# Nanobody substitutions at the interface with a putative 5-formyltetrahydrofolate cyclo-ligase

The target was a putative 5-formyltetrahydrofolate cyclo-ligase from Actinomycetaceae.

Target sequence: MVRSFDEAWARLGGPRLPALFLPLPTEPDLTWVVEAVPECLLPVVTIAGVPIEDPEWGLHRAGEALAAPSQWRPTDGSNPRRLAGPEGIARADVVVVPALAVDESGTRLGQGGGWYDRTLPHRRDGVPVLACVFDDEVREAGTLPREAHDVRVDGVITPSTFRLFDPV

Starting nanobody, numbered sequentially along the chain: EVQLVESGGGLVQPGRSLTLSCAASGFTLSGLVAGWYRQAPGKQRELVAAIEDTVAIYADSVKGRFTISRDNAKNSIYLQMNSLRPEDTALYYCAAKDMNKRTGPYWGQGTQVTVSS

A model of the two together, with the target as the first chain:
């Protein structure tokens, strides 16, 4: 992951504020990137321990504790740097999203709920969306089912590589 | 048996240098992400530096002062810590992970670094 993210950053011109995530145990572990970047946006899924329905984002700065390298770390909106609403993603200059699988046409298979599909339309024009998946979770173009409302990804970051897909 | 063993910690005056070592046994570090974390009393553990192949990343607080390196022949990583400050005082842990597997990371037991006059 360290090498493939370094390649991505070089190719993308050194993003200043990435939108990242804290991985589930079944997802590639990018916590090293979250801990190393000066700032990033992370999903906010609870406020004061209570689940929220709409996507929200929180600003994370390097040196703020991720107390242990844990695969499960819920983000909570009690942090004073919470950005209310799905529009907080508009500050990002790259968006890295989890997926169960992605194909080379930019279709991603999510776990459901449409969390990212509800916030991604608020990103600035031209901001790339990258799926972060394991190498064996990248499929040939057109092999994953696509719904009309699904937001496509522009490329992929895996433990071994970074690629931008061809424009559709 | 799989182990990561840190060494090289100690008491040092501000502005001085230390080198930490971490030796892996029972598995090969080559091809893994390996790095250093630290935990000060009453604080959460934080990343210091990590290396994958020839690519290194650093926490902003140590950038320009600390250098991570790897010696595949010795199955080890190192942390060169220059211009040490009192805020660098912490228990330093070595960690390694195969990013292609859902298991890990592996942790060492830690080595103490104390920066005090």
């Amino acid at each position: 992951m360290v090498r493939s993210f370094d390649e991505a950053w070089a190719r993308l011109g050194g993003p200043r504020l990435p939108a990242l995530f804290l991985p589930l145990p079944t997802e590639p572990d990018l916590t090293w990137v979250v801990e190393a970047v000066p700032e990033c946006l992370l999903p906010v899924v609870t406020i004061a321990g209570v689940p929220i329905e709409d996507p929200e984002w929180g600003l994370h700065r390097a040196g703020e504790a991720l107390a242990a390298p844990s695969q499960w770390r819920p983000t909570d909106g009690s942090n004073p740097r919470r950005l209310a609403g799905p529009e907080g993603i508009a500050r990002a200059d790259v968006v890295v999203v989890p997926a169960l699988a992605v194909d080379e046409s930019g279709t991603r298979l999510g776990q459901g709920g449409g969390w990212y599909d509800r916030t991604l339309p608020h990103r600035r024009d031209g901001v790339p969306v990258l799926a972060c998946v394991f190498d064996d979770e990248v499929r040939e173009a057109g092999t994953l089912p696509r719904e009309a409302h699904d937001v496509r990804v522009d490329g992929v970051i895996t433990p071994s590589t970074f690629r931008l897909f061809d424009p559709v | 048996e799989v182990q990561l063993v840190e060494s090289g910690g100690g008491l040092v005056q501000p502005g001085r240098s230390l080198t930490l070592s971490c030796a892996a046994s029972g598995f090969t570090l080559s091809g893994l992400v390996a790095g250093w974390y630290r935990q000060a009393p009453g604080k959460q553990r934080e990343l210091v530096a990590a290396i994958e192949d020839t690519v290194a990343i650093y926490a902003d607080s140590v950038k320009g002062r600390f250098t991570i390196s790897r010696d595949n022949a010795k199955n080890s990583i190192y942390l060169q810590m220059n211009s040490l400050r009192p805020e660098d005082t912490a228990l330093y842990y070595c960690a390694a992970k195969d990013m292609n597997k859902r298991t890990g990371p592996y942790w060492g037991q830690g080595t103490q670094v104390t920066v005090s006059s």

All structures and effects on binding were computed rather than measured.

## Around the target's Val2 and Trp32

The first step, I57P, replaced a CDR2 isoleucine that packed against the target's Val2, Trp32 and Ala36. The variant was expected to bind more weakly than the starting design and was set aside. It could not be placed reliably on the target. Proline may have offered too little hydrophobic reach, or its ring may have strained the backbone.

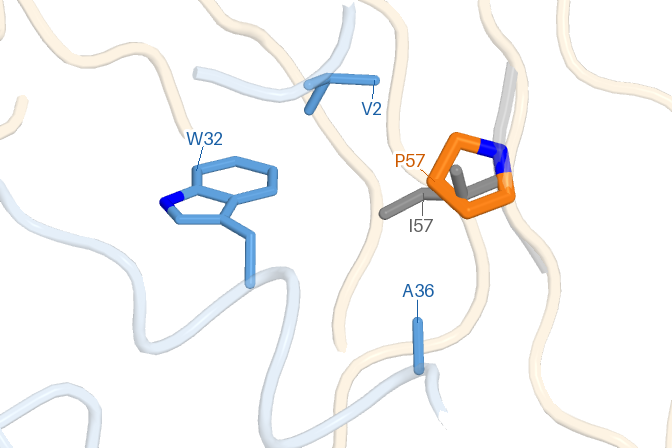
I57P laid onto the earlier pose, with the old side chain in gray, the new one in orange and the target's Val2, Trp32 and Ala36 in blue. Dashes in these pictures mark polar contacts in a single prediction; the description keeps to bonds found in a majority of the models.

V33M lengthened a CDR1 side chain that rested on the target's Val2 and Trp32. Its predicted affinity came out about even with that of the starting design, which was retained. Methionine touched the same residues, while the binder's Ile57 lost contact with target Val2 and its Met99 with target Pro159. The added length apparently fitted but brought no net benefit.

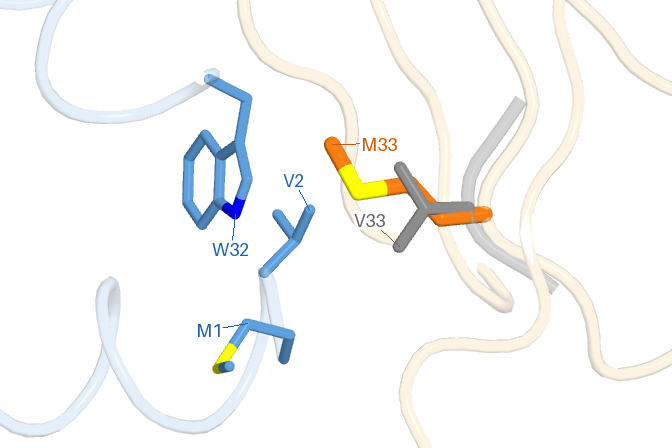
V33M beside the target's Met1, Val2 and Trp32.

I57Y put an aromatic ring in place of the isoleucine lying against the target's Val2, Trp32 and Ala36. Built from the starting design, it was predicted to be the weaker binder and was dropped. Its binding geometry was uncertain. Taken with the proline result, this suggested that the patch suited a branched aliphatic side chain of moderate size.

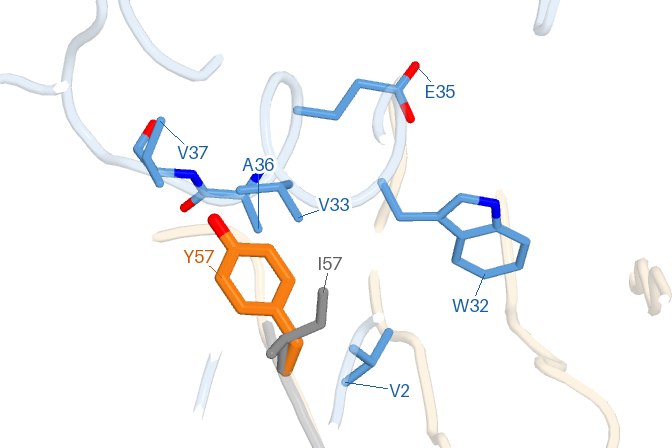
I57Y laid onto the earlier pose, near target residues including Val2, Trp32, Glu35 and Ala36.

## The target's N-terminus and acidic side chains

E52M removed the charge from a CDR2 glutamate that hydrogen-bonded to the backbone of the target's Met1, Val2 and Arg3 and packed against the latter two. Weaker binding was expected than for the starting design, so glutamate stayed. No dependable arrangement of the complex emerged. Methionine has a similar length, but probably could not replace a carboxylate in accepting hydrogen bonds from the exposed amides at the start of a helix.

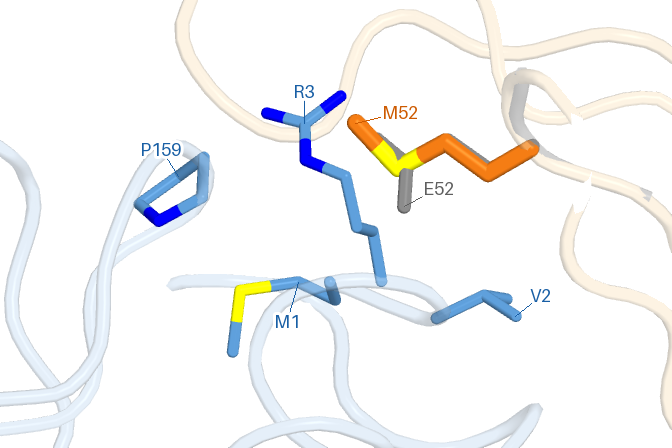
E52M laid onto the earlier pose, with the target's Met1, Val2, Arg3 and Pro159.

R102N shortened a CDR3 arginine that lay against the target's Phe134 and formed a salt bridge with its Glu137. Computed affinity fell behind that of the starting design, and the substitution was discarded. The new contacts could not be established, but a short, neutral asparagine cannot form the salt bridge and presumably covered less of the aromatic ring.

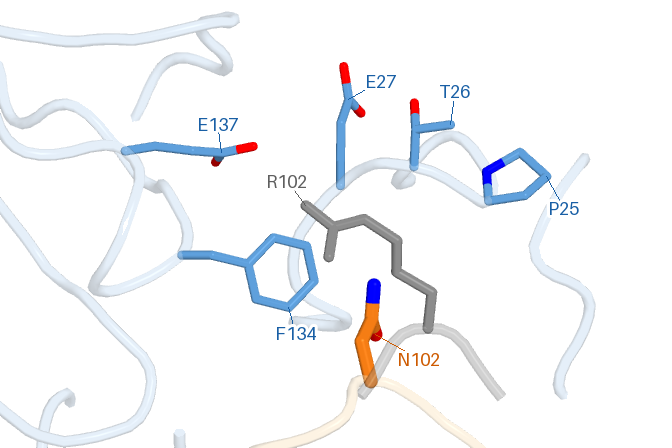
R102N laid onto the earlier pose, near target residues including Thr26, Phe134 and Glu137.

The next step combined K97R and R102T in CDR3. The binder's Lys97 had touched target Asp29, and its Arg102 had engaged target Phe134 and Glu137. Made from the starting design, this variant was modelled as the weaker binder and was not kept. Its placement was unreliable. Loss of the salt bridge was a plausible cause, although this step could not separate the two substitutions.

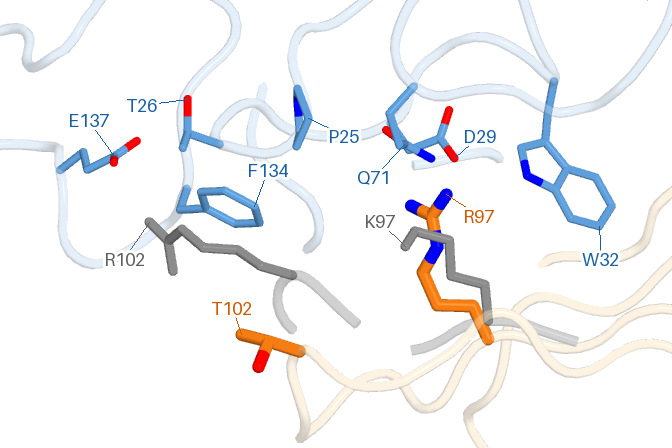
R102T and K97R laid onto the earlier pose, near target residues including Asp29, Trp32, Phe134 and Glu137.

E52W introduced a bulky indole where the binder's glutamate had bonded to the backbone of target Met1, Val2 and Arg3. The variant was expected to hold the target less tightly than the starting design, which remained the best design so far. No trustworthy pose was obtained. Both a flexible and an aromatic hydrophobic replacement had now fallen short, pointing to the missing carboxylate as the common cause.

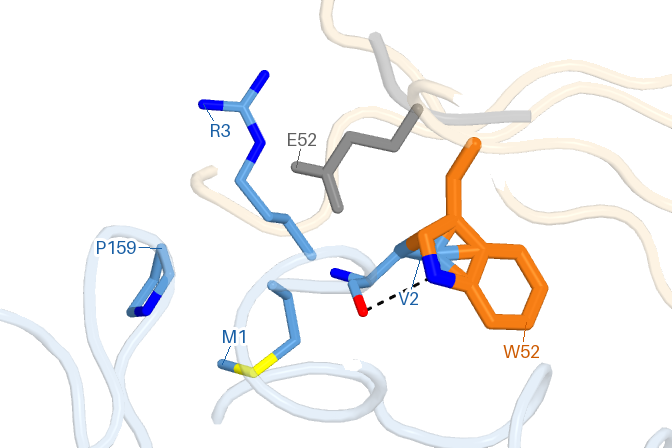
E52W with the target's Met1, Val2, Arg3 and Pro159.

K97R was then made alone, changing the lysine that touched the target's Asp29. Its predicted affinity trailed that of the starting design, and lysine was retained. The complex was too uncertain to show why. Because the positive charge was preserved, the size or shape of the guanidinium group may have been the difficulty. This substitution could therefore also have contributed to the result of the earlier pair.

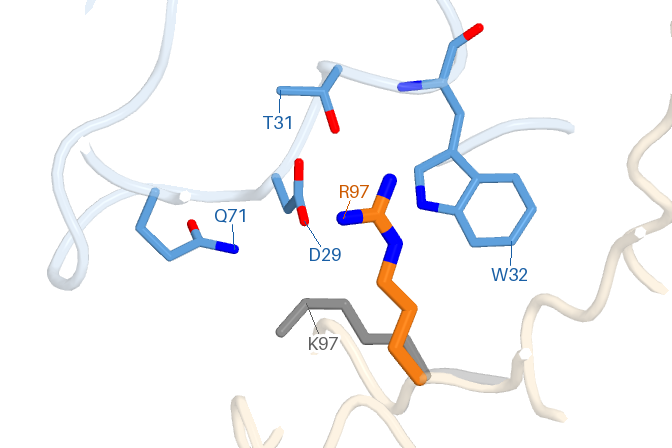
K97R laid onto the earlier pose, with the target's Asp29, Thr31, Trp32 and Gln71.

## The hydrophobic surfaces at target Trp32 and Pro159

A50L enlarged a CDR2 alanine whose only target contact was Trp32. Built from the starting design, the variant was predicted to be a far stronger binder and became the best design so far. Leucine reached the target's Val2 as well as Trp32. Elsewhere, the binder's Asp53 gained contact with target Arg3, and its framework Leu47 lost contact with target Trp32. The larger side chain probably filled space that alanine had left open, burying more hydrophobic surface.

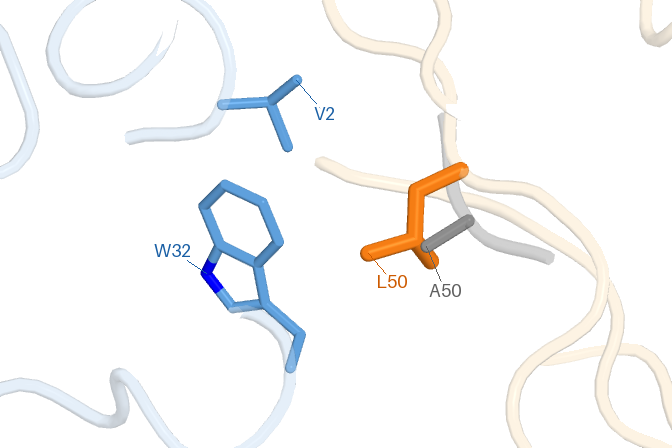
A50L beside the target's Val2 and Trp32.

N100S shortened a CDR3 asparagine that sat against the target's Pro159. Computed affinity came out far behind that of the A50L design, which was retained. The variant had no well-defined position on the target. Serine may have given up some packing, but that modest change did not readily explain so large a drop.

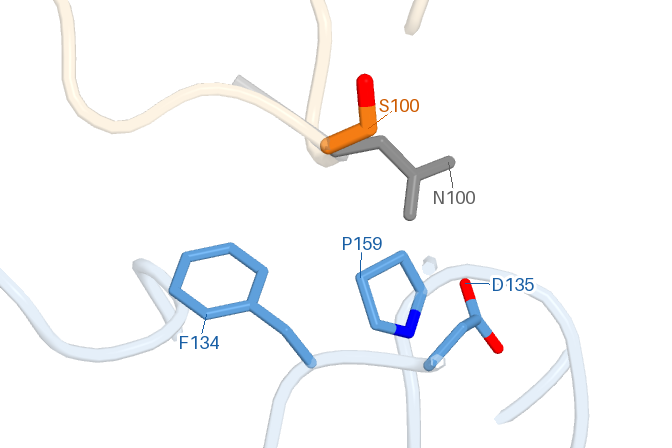
N100S laid onto the earlier pose, with the target's Phe134, Asp135 and Pro159.

I57F and M99K were introduced together. In the A50L design, the binder's Ile57 touched target Val2 and Trp32, and its CDR3 Met99 touched target Met1 and Pro159. The variant was modelled as a much weaker binder than that parent and was dropped. Its contacts could not be assigned with confidence. An aromatic ring at position 57 may have fitted poorly, as suspected for tyrosine, and lysine brought a charge to a nonpolar contact. Either or both could have been responsible.

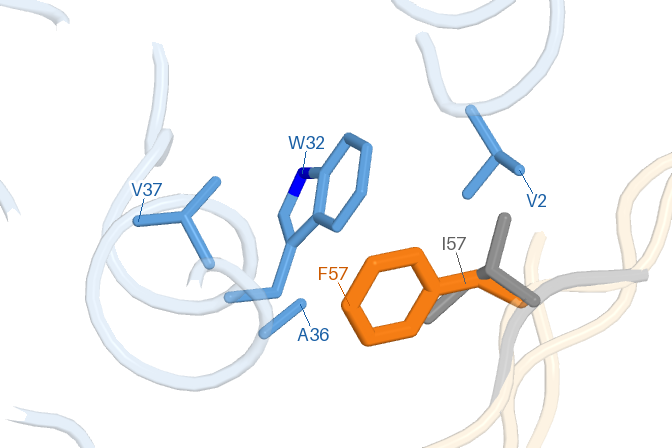
I57F laid onto the earlier pose, with the target's Val2, Trp32, Ala36 and Val37.

## CDR3 and CDR2 around target Phe134 and Arg3

The next step paired N100S with T103D in CDR3. The binder's Asn100 had rested on target Pro159, whereas its Thr103 had no consistent contact with the target. The variant was expected to bind more tightly than the A50L design, and both substitutions were carried forward. Ser100 only grazed the target's Phe134 and Pro159, and Asp103 found no stable partner there. The binder also lost packing from Glu52 and Asp53 to target Arg3, and from Lys97 to target Asp29.

These contacts did not explain the gain. Since N100S alone had been strongly unfavorable, T103D made the difference when serine was present, perhaps through loop shape or charge. Its effect without serine was not tested.

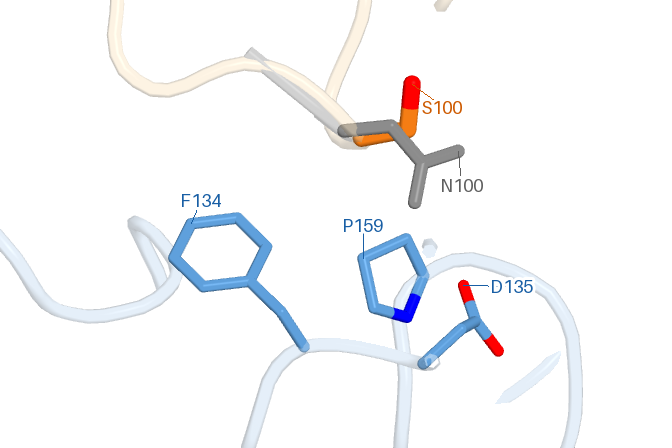
N100S in the paired variant, beside the target's Phe134, Asp135 and Pro159.

D53Q neutralized a CDR2 aspartate that now formed a salt bridge with the target's Arg3. Predicted affinity was about level with that of the best design so far, and aspartate was kept. Gln53 hydrogen-bonded to the same arginine and packed against it, and the binder's Glu52 regained its packing there. These contacts may have roughly offset the lost charge pair.

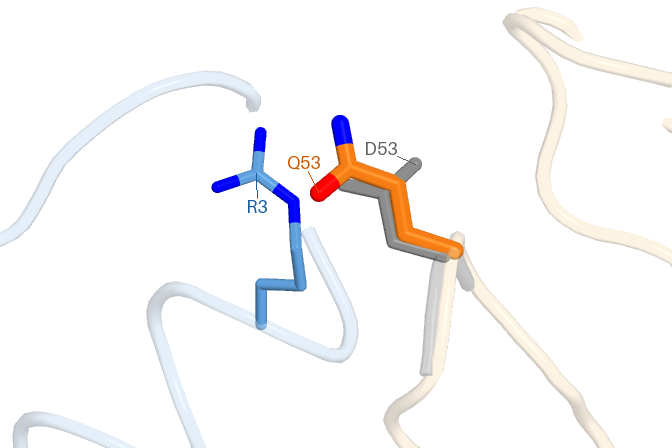
D53Q beside the target's Arg3.

G104P replaced a CDR3 glycine that made no persistent contact with the target. Built from the best design so far, the variant was predicted to be the stronger binder and took its place. Proline likewise formed no lasting target contact, but the binder's Arg102 gained a hydrogen bond to the backbone of target Thr26. Proline restricts backbone motion, so it may have held the loop in a shape that presented the arginine more favorably.

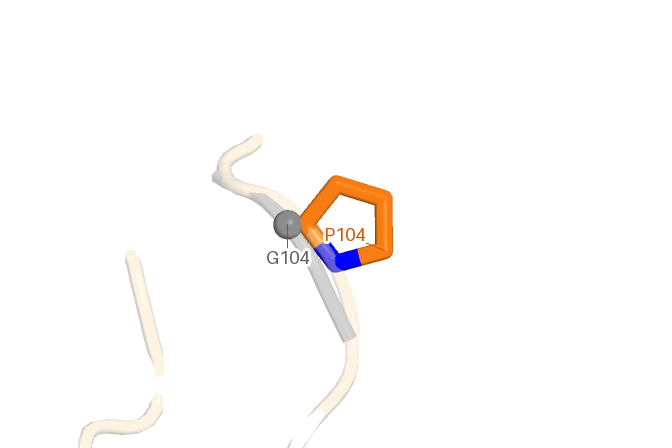
G104P, with no target residue close enough to be drawn.

L50A and S100Q were made together. The binder's Leu50 had packed against target Val2 and Trp32, while its Ser100 only brushed target Phe134 and Pro159. The variant was expected to bind far more weakly than the best design so far and was rejected. Ala50 retained only the Trp32 contact, and Gln100 hydrogen-bonded to target Asp135 and lay against target Pro159. The binder's Val33 and Tyr37 regained contact with target Trp32, and Tyr37 hydrogen-bonded to target Glu35, but the bond from binder Arg102 to target Thr26 was lost. The earlier A50L result made removal of leucine the likelier cause, although S100Q was never tested alone.

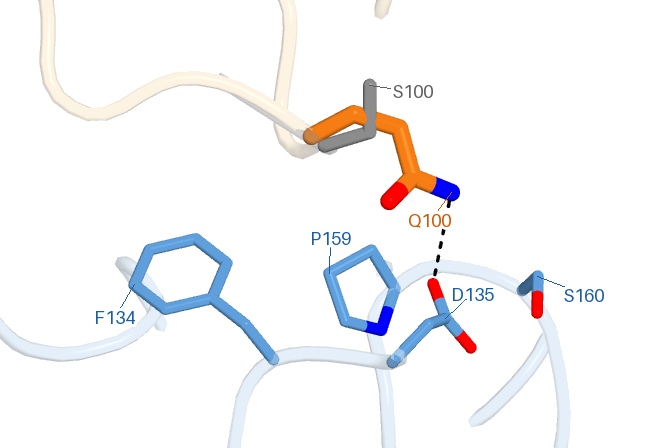
S100Q beside the target's Phe134, Asp135, Pro159 and Ser160.

## The interface as a whole

The best design overall carried A50L, N100S, T103D and G104P. It was predicted to bind far more strongly than the starting nanobody, and its interface was modelled with confidence.

Final sequence: EVQLVESGGGLVQPGRSLTLSCAASGFTLSGLVAGWYRQAPGKQRELVALIEDTVAIYADSVKGRFTISRDNAKNSIYLQMNSLRPEDTALYYCAAKDMSKRDPPYWGQGTQVTVSS

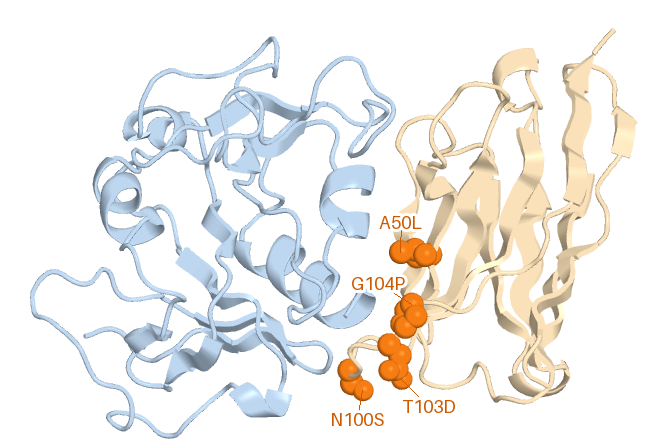
The whole final complex, with the target in pale blue, the binder in pale orange and the side chains that differ from the start as orange spheres.

The predictions favored aliphatic cover over the target's Val2 and Trp32. Leucine at binder position 50 and isoleucine at 57 reached both, flanked by the binder's Val33 and Leu47. Around this core, they favored glutamate at 52 for the target's N-terminal backbone, arginine at 102 for its Phe134, Glu137 and Thr26, and lysine over arginine at 97. Binder position 33 tolerated methionine, and position 53 accepted aspartate or glutamine opposite target Arg3. In CDR3, the predictions preferred Ser100 together with Asp103, followed by Pro104, although these residues had little direct contact with the target.

The predictions argued against alanine at binder position 50, proline or tyrosine at 57, Phe57 combined with Lys99, hydrophobic replacements at 52, a short neutral side chain at 102, and Ser100 without Asp103. Overall, they favored a binder that filled the hydrophobic patch with branched aliphatic side chains, kept its charged anchors at 52 and 102, and probably held CDR3 in a suitable shape.